A tyrosine on a β-strand, set beside a helical face bearing valine and isoleucine, marked the binding site on this bacterial transcriptional regulator of the BadM/Rrf2 family. Charged side chains bordered the patch. Every complex described here was modeled, so structures and binding outcomes alike were predictions rather than measurements.

The target, possibly one domain of the full protein, had this sequence: MKLSAKSDYAARAVIGLARHYQTGESLRVEDLAEGQGIPPNYLVQILIELKSQQIVKSLRGKEGGYLLARPPAEISMADVLRCVHGQVFDSPALSDPLCPPELRAAWQKLQKAVDAAAESINFQQLLDQSVDKGKMYYI

The starting design was an 85-residue minibinder: GPGLMTMEQLYDRFAREHPELARDQDAFIAYVRRYARENGLDPDDDDAIIVAYVRFQIATGQASDRLRRNFEAFLAENGDRLFLN

The two are predicted to dock like this:
């Protein structure tokens, strides 16, 4: 499995929206693209896909834009990768009846490990890591 | 409403008027924004911009089957709210 540029851009889009989740602020597509360094042609595809899986939502009007549909703690890396990639780990060997059974079992073991790692990463954890060194807490 | 072009029709007009720019995505997006301004629409409407990008990708053979299916679902949820279907 090789992570695509689209998968990285999708994670960047979710991080960019996650930073504004607590304030409820939505972001325009152009502002999200510029702020996260995402080519607009990738971002429009990503937003369509993330919206279809209820990871993001859009608001209309003057104050409109995109925002997360769920808290960052409820969005895993696996959710984002499955949304834009299909499967986190995808090998033709897993569905090939000619693949030796012991080799297929080894691939399934690797798939489970990758899936578990991706599920263990959520976007609140990523936010907390990025902010801890310079974060100001308002109490 | 009556008198507004669909995004597909707008691309066809753009490509006829500017054949040298038919594969220039930024030029088409600028053309769409201008059309929106000329018709009293928001040139920064996110849904219209998304539709413009995807229609360009479809028209130029760059859209995957996955994108086409997801885009159809997107339009079904938002089609009557987009100025340029």
């Amino acid at each position: 499995m090789k992570l695509s540029a689209k998968s990285d851009y999708a994670a960047r889009a979710v991080i960019g929206l996650a930073r504004h989740y607590q304030t409820g602020e939505s972001l325009r597509v152009e502002d999200l693209a510029e702020g996260q360094g995402i080519p607009p042609n990738y971002l429009v595809q990503i937003l369509i896909e993330l919206k279809s899986q209820q990871i993001v939502k859009s608001l209309r009007g003057k104050e409109g834009g995109y925002l997360l549909a769920r808290p960052p703690a409820e969005i895993s890396m696996a959710d984002v990768l499955r949304c834009v990639h299909g499967q986190v780990f995808d090998s033709p060997a897993l569905s090939d009846p000619l693949c030796p059974p012991e080799l297929r079992a080894a691939w399934q073991k690797l798939q489970k490990a990758v899936d578990a790692a991706a599920e263990s990463i959520n976007f609140q954890q990523l936010l907390d890591q990025s902010v801890d060194k310079g974060k100001m807490y308002y109490i | 409403g009556p008198g507004l072009m669909t995004m597909e029709q707008l691309y066809d007009r753009f490509a006829r008027e500017h054949p040298e720019l038919a594969r220039d995505q930024d030029a088409f997006i600028a053309y769409v924004r201008r059309y929106a301004r000329e018709n009293g629409l928001d040139p920064d409407d996110d849904d219209a911009i998304i539709v413009a990008y995807v229609r360009f990708q479809i028209a130029t053979g760059q859209a995957s089957d996955r994108l086409r299916r997801n885009f159809e679902a997107f339009l079904a949820e938002n089609g009557d709210r987009l100025f340029l279907n």

The binder's third helix lay across target Pro40, Val44, Ile48 and Tyr66, while its fourth reached Gln45, Glu49 and Arg60. Each candidate carried several swaps in the binder and was compared with the incumbent, the best design up to that point.

The first candidate combined D45N, Y53D and L67M. Binder Asp45 had grazed target Arg28, Tyr53 had rested on target Pro40 and Val44, and Leu67 had leaned on target Gln45. Predicted affinity decreased sharply, and no reliable complex emerged. Replacing an aromatic ring with a short, charged group against a nonpolar surface was a plausible cause, although it was not tested alone.

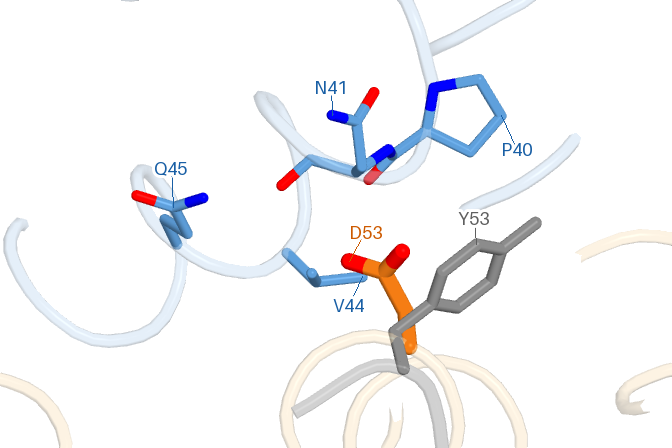
Y53D, overlaid on the earlier design's pose, near target Pro40, Asn41, Val44 and Gln45, with the old side chain gray, the new one orange and target residues blue. The close-ups each come from a single predicted structure, whose polar contacts are dashed; some don't hold up in repeat predictions, and the text doesn't count them.

F71V and E77I altered the fourth helix, where Phe71 had only brushed target Ile48 and Glu77 target Lys51. This candidate ranked far lower and had no dependable binding position. Such faint contacts did not explain the loss. Both new residues were β-branched, which may have strained the helix.

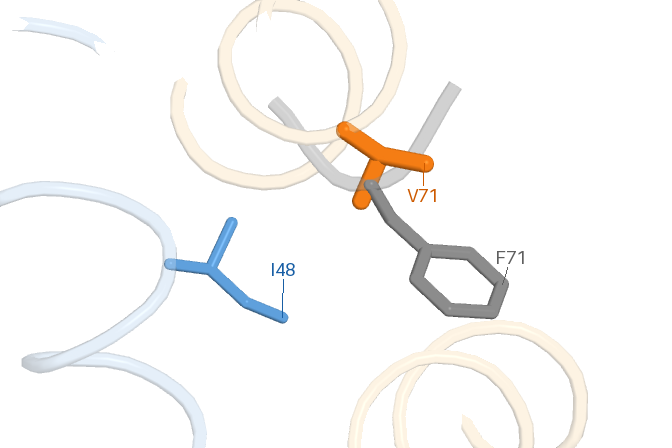
F71V beside target Ile48.

Next came Y53K, Q57E and R66Q. Alongside the packing of binder Tyr53, Gln57 had hydrogen-bonded to target Gln45, and Arg66 had formed a salt bridge with target Glu49 and a hydrogen bond to the backbone of target Cys83. The result was a steep decrease in predicted affinity, with the docking left uncertain. Lysine probably covered the proline and valine less well than a flat ring had.

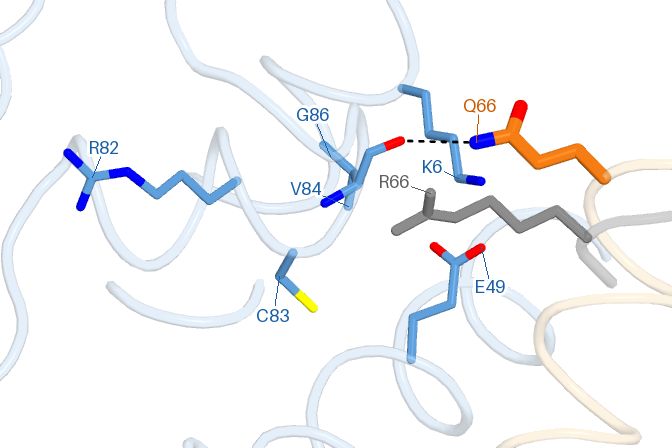
R66Q with target Lys6, Glu49, Arg82, Cys83, Val84 and Gly86.

Q25E, Q57K and E77Q changed the binder's Gln57, hydrogen-bonded to target Gln45, and its Gln25 and Glu77, which skimmed target Asn41 and Lys51, respectively. The candidate ranked well below the incumbent and could not be placed with confidence. Every swap altered a charge, but the contacts singled out no cause.

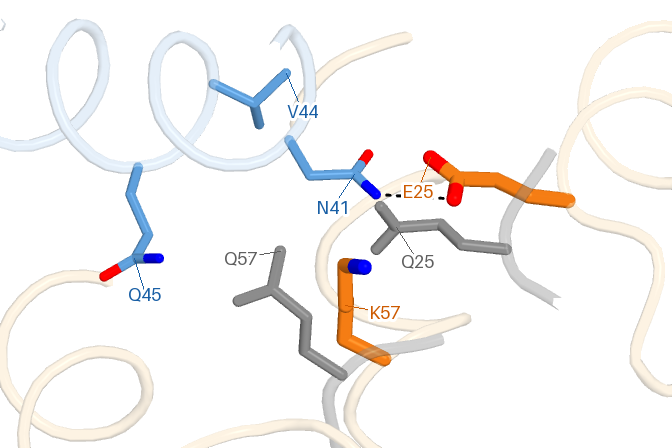
Q57K and Q25E near target Asn41, Val44 and Gln45.

In the candidate with D47V, I50V and N78R, the replaced Ile50 had sat against target Val44, Ile48 and Tyr66. Binder Asp47 had lightly met target Ser58 and Tyr66, and Asn78 target Lys51. Predicted affinity decreased greatly, and the binding arrangement was unresolved. Valine at 47 offered no polar group to the nearby hydroxyls, and arginine at 78 may have repelled the lysine.

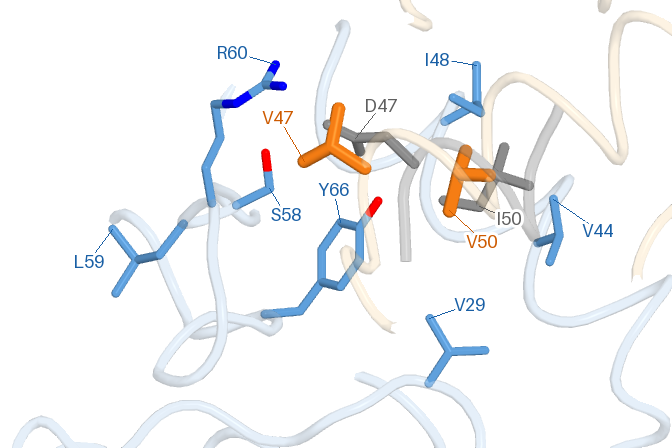
I50V and D47V among target Val29, Val44, Ile48, Ser58, Leu59, Arg60 and Tyr66.

Q25H, I50A and L67M revisited the binder's marginal contact with target Asn41, its packing on target Val44, Ile48 and Tyr66, and its contact with target Gln45, in that order. Together they ranked much lower and gave no trustworthy complex. Alanine's lone methyl group may have left a hollow in the hydrophobic center.

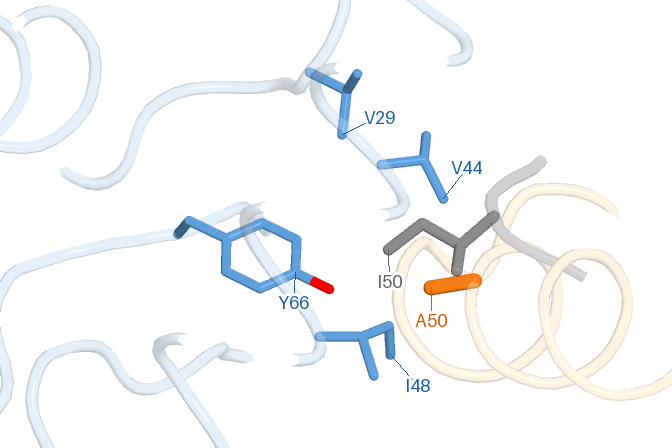
I50A facing target Val29, Val44, Ile48 and Tyr66.

R66D was then paired with N70I. Binder Arg66 had engaged target Glu49 and Cys83, whereas Asn70 had hardly reached target Ile48 and Glu49. A large decrease in predicted affinity followed. Asp66 found no lasting partner, although Ile70 packed against both target neighbors, and binder Gln25 and Gln57 gained hydrogen bonds to target Asn41. These contacts left the loss largely unexplained, though isoleucine may have been a poor neighbor for a carboxylate.

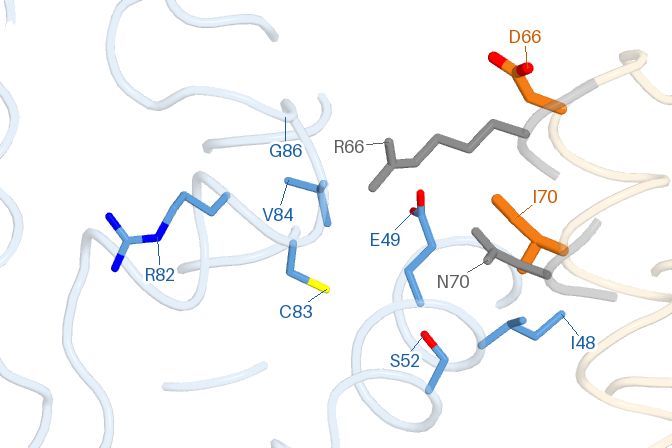
R66D and N70I near target Ile48, Glu49, Ser52, Arg82, Cys83, Val84 and Gly86.

R66F, F74W and R81Y placed aromatic side chains along the fourth helix. Besides the polar bonds of binder Arg66, these affected Phe74, which lay on target Ile48, and Arg81, which lay against target Arg60 despite their shared charge. The candidate ranked far behind the incumbent, with no convincing fit. The added ring bulk may have been more than this face could accommodate.

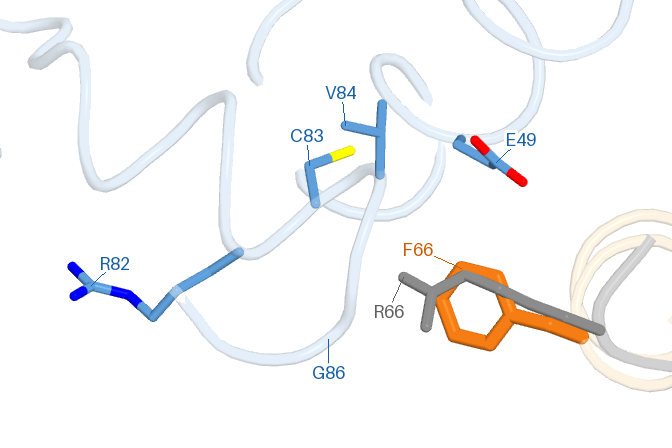
R66F near target Glu49, Arg82, Cys83, Val84 and Gly86.

Another pairing, R66E and F71L, replaced the binder arginine bonded to target Glu49 and Cys83 and the phenylalanine at the edge of target Ile48. Predicted affinity increased, and this candidate became the incumbent, carrying both swaps forward.

The local contacts did not account for the gain: binder Glu66 sat near the similarly charged target Glu49, and Leu71 made no persistent contact. Elsewhere, binder Asp45 formed a salt bridge with target Arg60, Asp46 took over from Asp42 in pairing with target Arg28, and Gln25 hydrogen-bonded to target Asn41. Binder Asp44 also lost its unfavorable proximity to target Glu30. A small reseating of the binder may therefore have outweighed the lost arginine bonds.

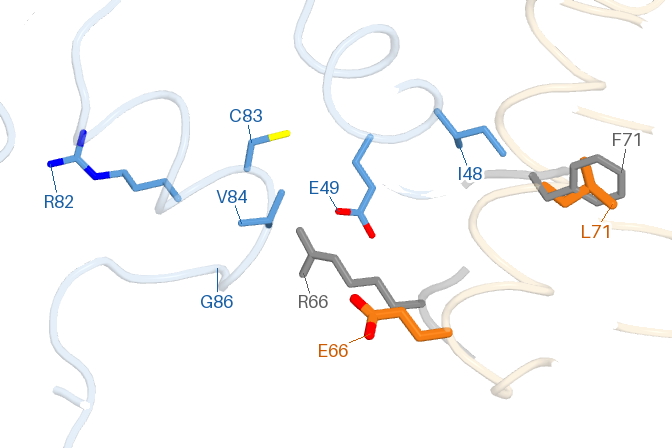
R66E and F71L with target Ile48, Glu49, Arg82, Cys83, Val84 and Gly86.

Q25Y, Y53N and L71W were made on this new background. Binder Gln25 had bonded to target Asn41, Tyr53 had covered target Pro40 and Val44, and Leu71 had lacked a regular partner. The candidate ranked much lower, and its placement was unreliable. As with aspartate and lysine, asparagine at 53 probably supplied too little nonpolar surface.

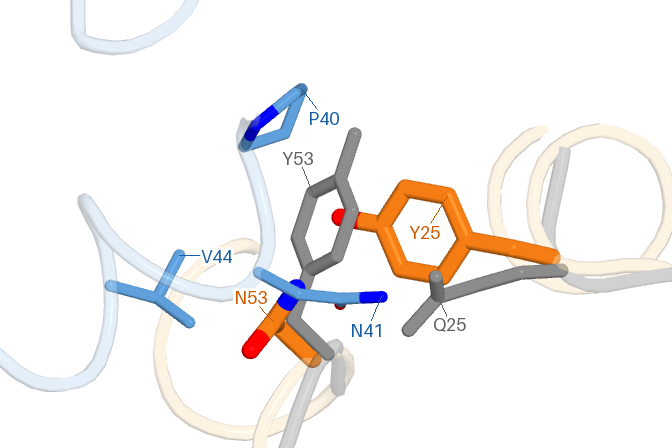
Y53N and Q25Y, overlaid on the earlier design's pose, near target Pro40, Asn41 and Val44.

D44F, D47N and L71D followed. Binder Asp44 had made a backbone hydrogen bond to target Arg28, while Leu71 had no consistent contact. In this incumbent, Asp47 formed a salt bridge with target Lys51 and hydrogen bonds with target Ser58 and Tyr66. Predicted affinity decreased markedly, leaving no well-defined complex. Asparagine kept the shape of aspartate but not its charge, which likely weakened that network.

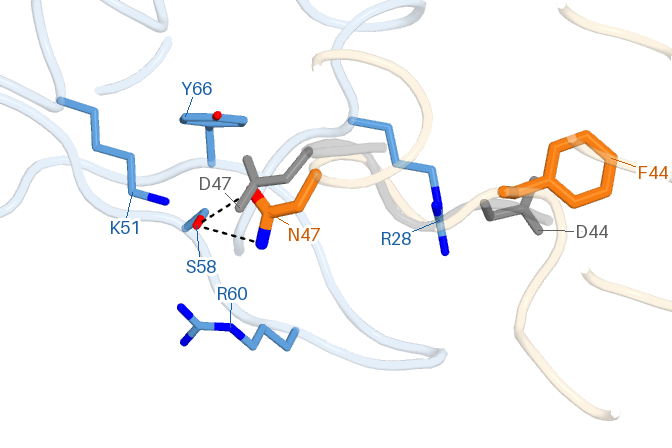
D47N and D44F near target Arg28, Lys51, Ser58, Arg60 and Tyr66.

D45P and Y53S replaced the binder aspartate paired with target Arg60 and the tyrosine over target Pro40 and Val44. Ranking far lower, this candidate also failed to dock convincingly. Proline could not form the salt bridge and serine could not cover the patch, so either might have been responsible.

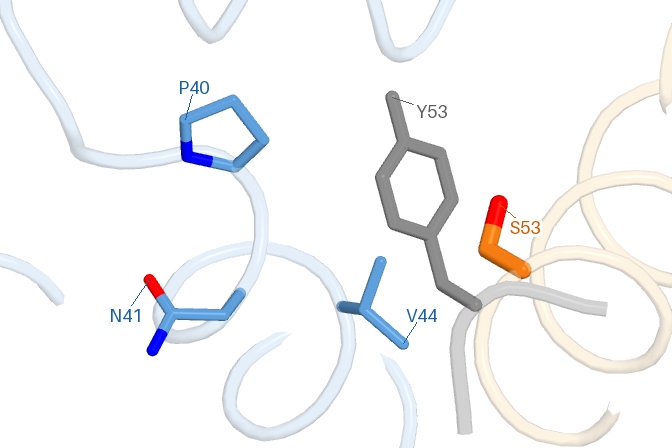
Y53S beside target Pro40, Asn41 and Val44.

D44I, D46P and I50V clustered around the start of the third helix. Binder Asp44 had its backbone bond to target Arg28. Asp46 had packed on target Arg28, Val29 and Tyr66, with a salt bridge to the arginine and a hydrogen bond to the valine's backbone. Ile50 had touched target Val29, Val44, Leu47, Ile48 and Tyr66. The candidate ranked higher and took over as incumbent with all three swaps.

Binder Pro46 now nestled against target Leu59, Arg60, Gly65 and Tyr66, and the unchanged Pro43 reached target Gly61 and Lys62. Val50 kept hold of target Val44, Ile48 and Tyr66, while Ile44 had no stable contact. Binder Gln57 lost its bond to target Gln45, and Arg33 drew near the positively charged target Arg28. Proline suits the first turn of a helix, and its snug packing may have repaid the lost polar bonds, though no swap was isolated. I50V had also appeared in a much lower-ranked candidate, showing how far a swap's fate can depend on its companions.

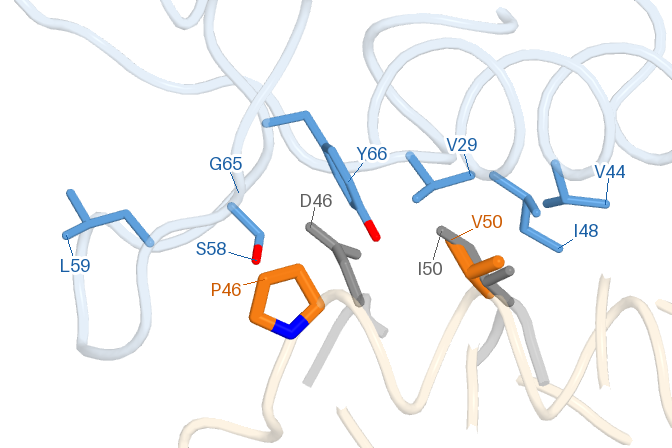
D46P and I50V among target Val29, Val44, Ile48, Ser58, Leu59, Gly65 and Tyr66.

R33N and V54I were tried next. Binder Arg33 had formed a salt bridge with target Glu30 while lying close to target Arg28, and Val54 had packed on target Val44. There was a large decrease in predicted affinity, and no secure docking. Losing the salt bridge, or crowding a tight contact with an extra carbon, could have explained it.

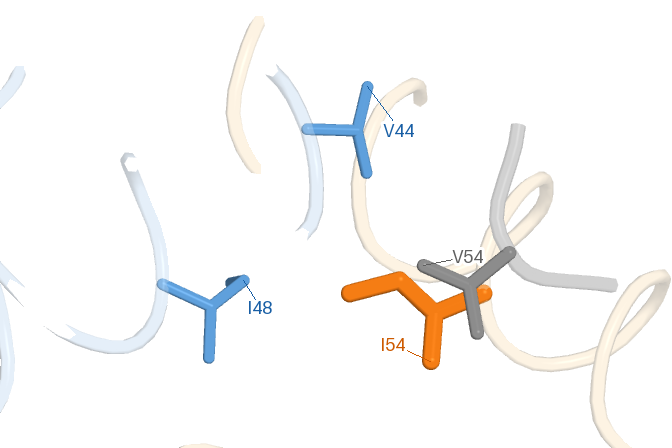
V54I near target Val44 and Ile48.

Q62F, L67F and R81K involved a loop glutamine that grazed target Asn41, the leucine on target Gln45, and the arginine that lay on target Arg60 near Lys51. This combination ranked far below the incumbent. Binder Phe67 still packed on target Gln45 and Arg33 now packed on target Arg28, but neither Phe62 nor Lys81 held a contact. Arginines can stack their flat guanidinium groups despite like charge, an interaction that lysine may have forfeited.

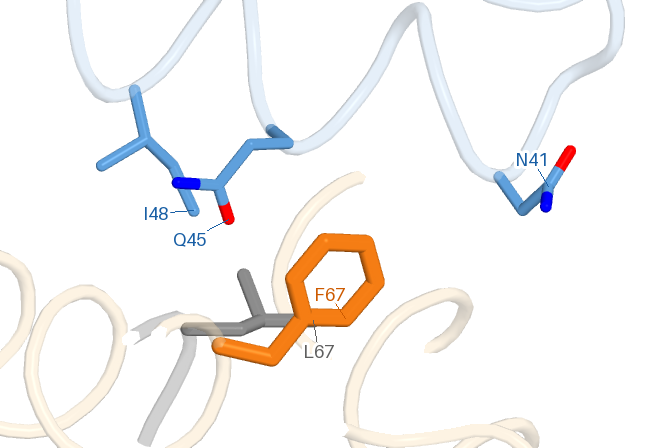
L67F with target Asn41, Gln45 and Ile48.

D45F and D47N changed two binder aspartates, the first packed and paired with target Arg60, the second bonded to target Lys51, Ser58 and Tyr66. Predicted affinity decreased steeply, and the binder's position became uncertain. Removing both negative charges probably left this basic edge of the target poorly complemented.

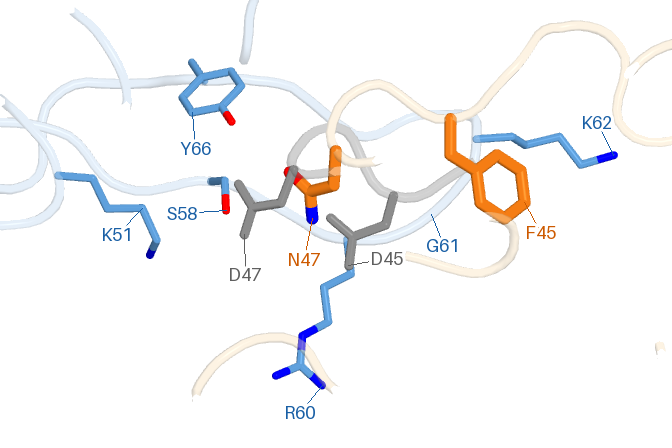
D47N and D45F near target Lys51, Ser58, Arg60, Gly61, Lys62 and Tyr66.

D47E, Q57H and R81H altered that same network at binder Asp47, along with Gln57, now resting on target Asn41, and Arg81 on target Arg60. The candidate ranked much lower. Binder Glu47 kept the bonds to target Lys51 and Ser58 but lost the one to Tyr66, and both histidines made only glancing contacts. Glutamate's extra length may have spoiled the geometry, although the weakened packing could equally have mattered.

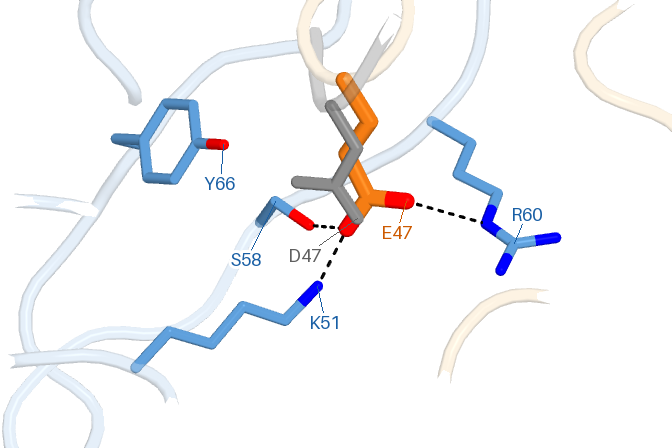
D47E with target Lys51, Ser58, Arg60 and Tyr66.

The best design overall thus carried D44I, D46P, I50V, R66E and F71L. It ranked far higher than the start and had a confidently modeled interface.

Its sequence was: GPGLMTMEQLYDRFAREHPELARDQDAFIAYVRRYARENGLDPIDPDAIVVAYVRFQIATGQASDELRRNLEAFLAENGDRLFLN

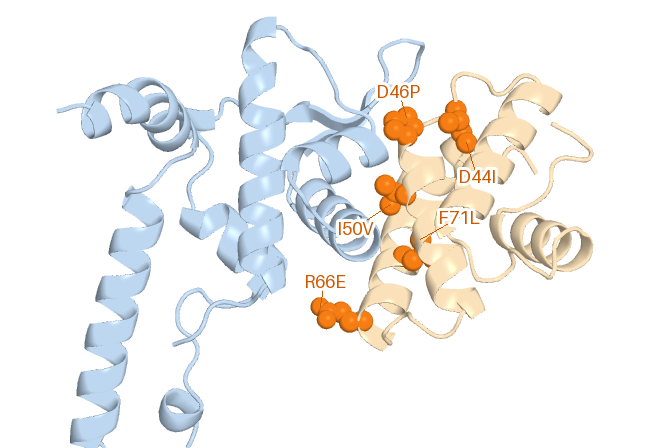
The final complex, with the target pale blue, the binder pale orange and side chains that differ from the start as orange spheres.

The predictions favored a closely fitted nonpolar center on the binder's third helix, with Pro46 against target Tyr66 and its neighboring strand and loop, Val50 on target Val44, Ile48 and Tyr66, and Tyr53 over target Val29, Pro40 and Val44. Binder Ile49, Val54, Leu67 and Phe74 extended this packing. At the rim, they favored aspartates at binder positions 45 and 47, facing target Arg60 and Lys51, and arginines at 33 and 81, meeting target Glu30 and Arg60. Binder Asn70 and Asn78 added hydrogen bonds to target Glu49 and Lys51, while a salt bridge from position 66 appeared dispensable.

Because swaps came in groups, the warnings remained inferences. The predictions argued against replacing the binder's ring at 53 with a polar or charged group, shrinking 50 to alanine, neutralizing 45 or 47, lengthening 47, giving up either rim arginine, or loading the fourth helix with larger aromatic rings.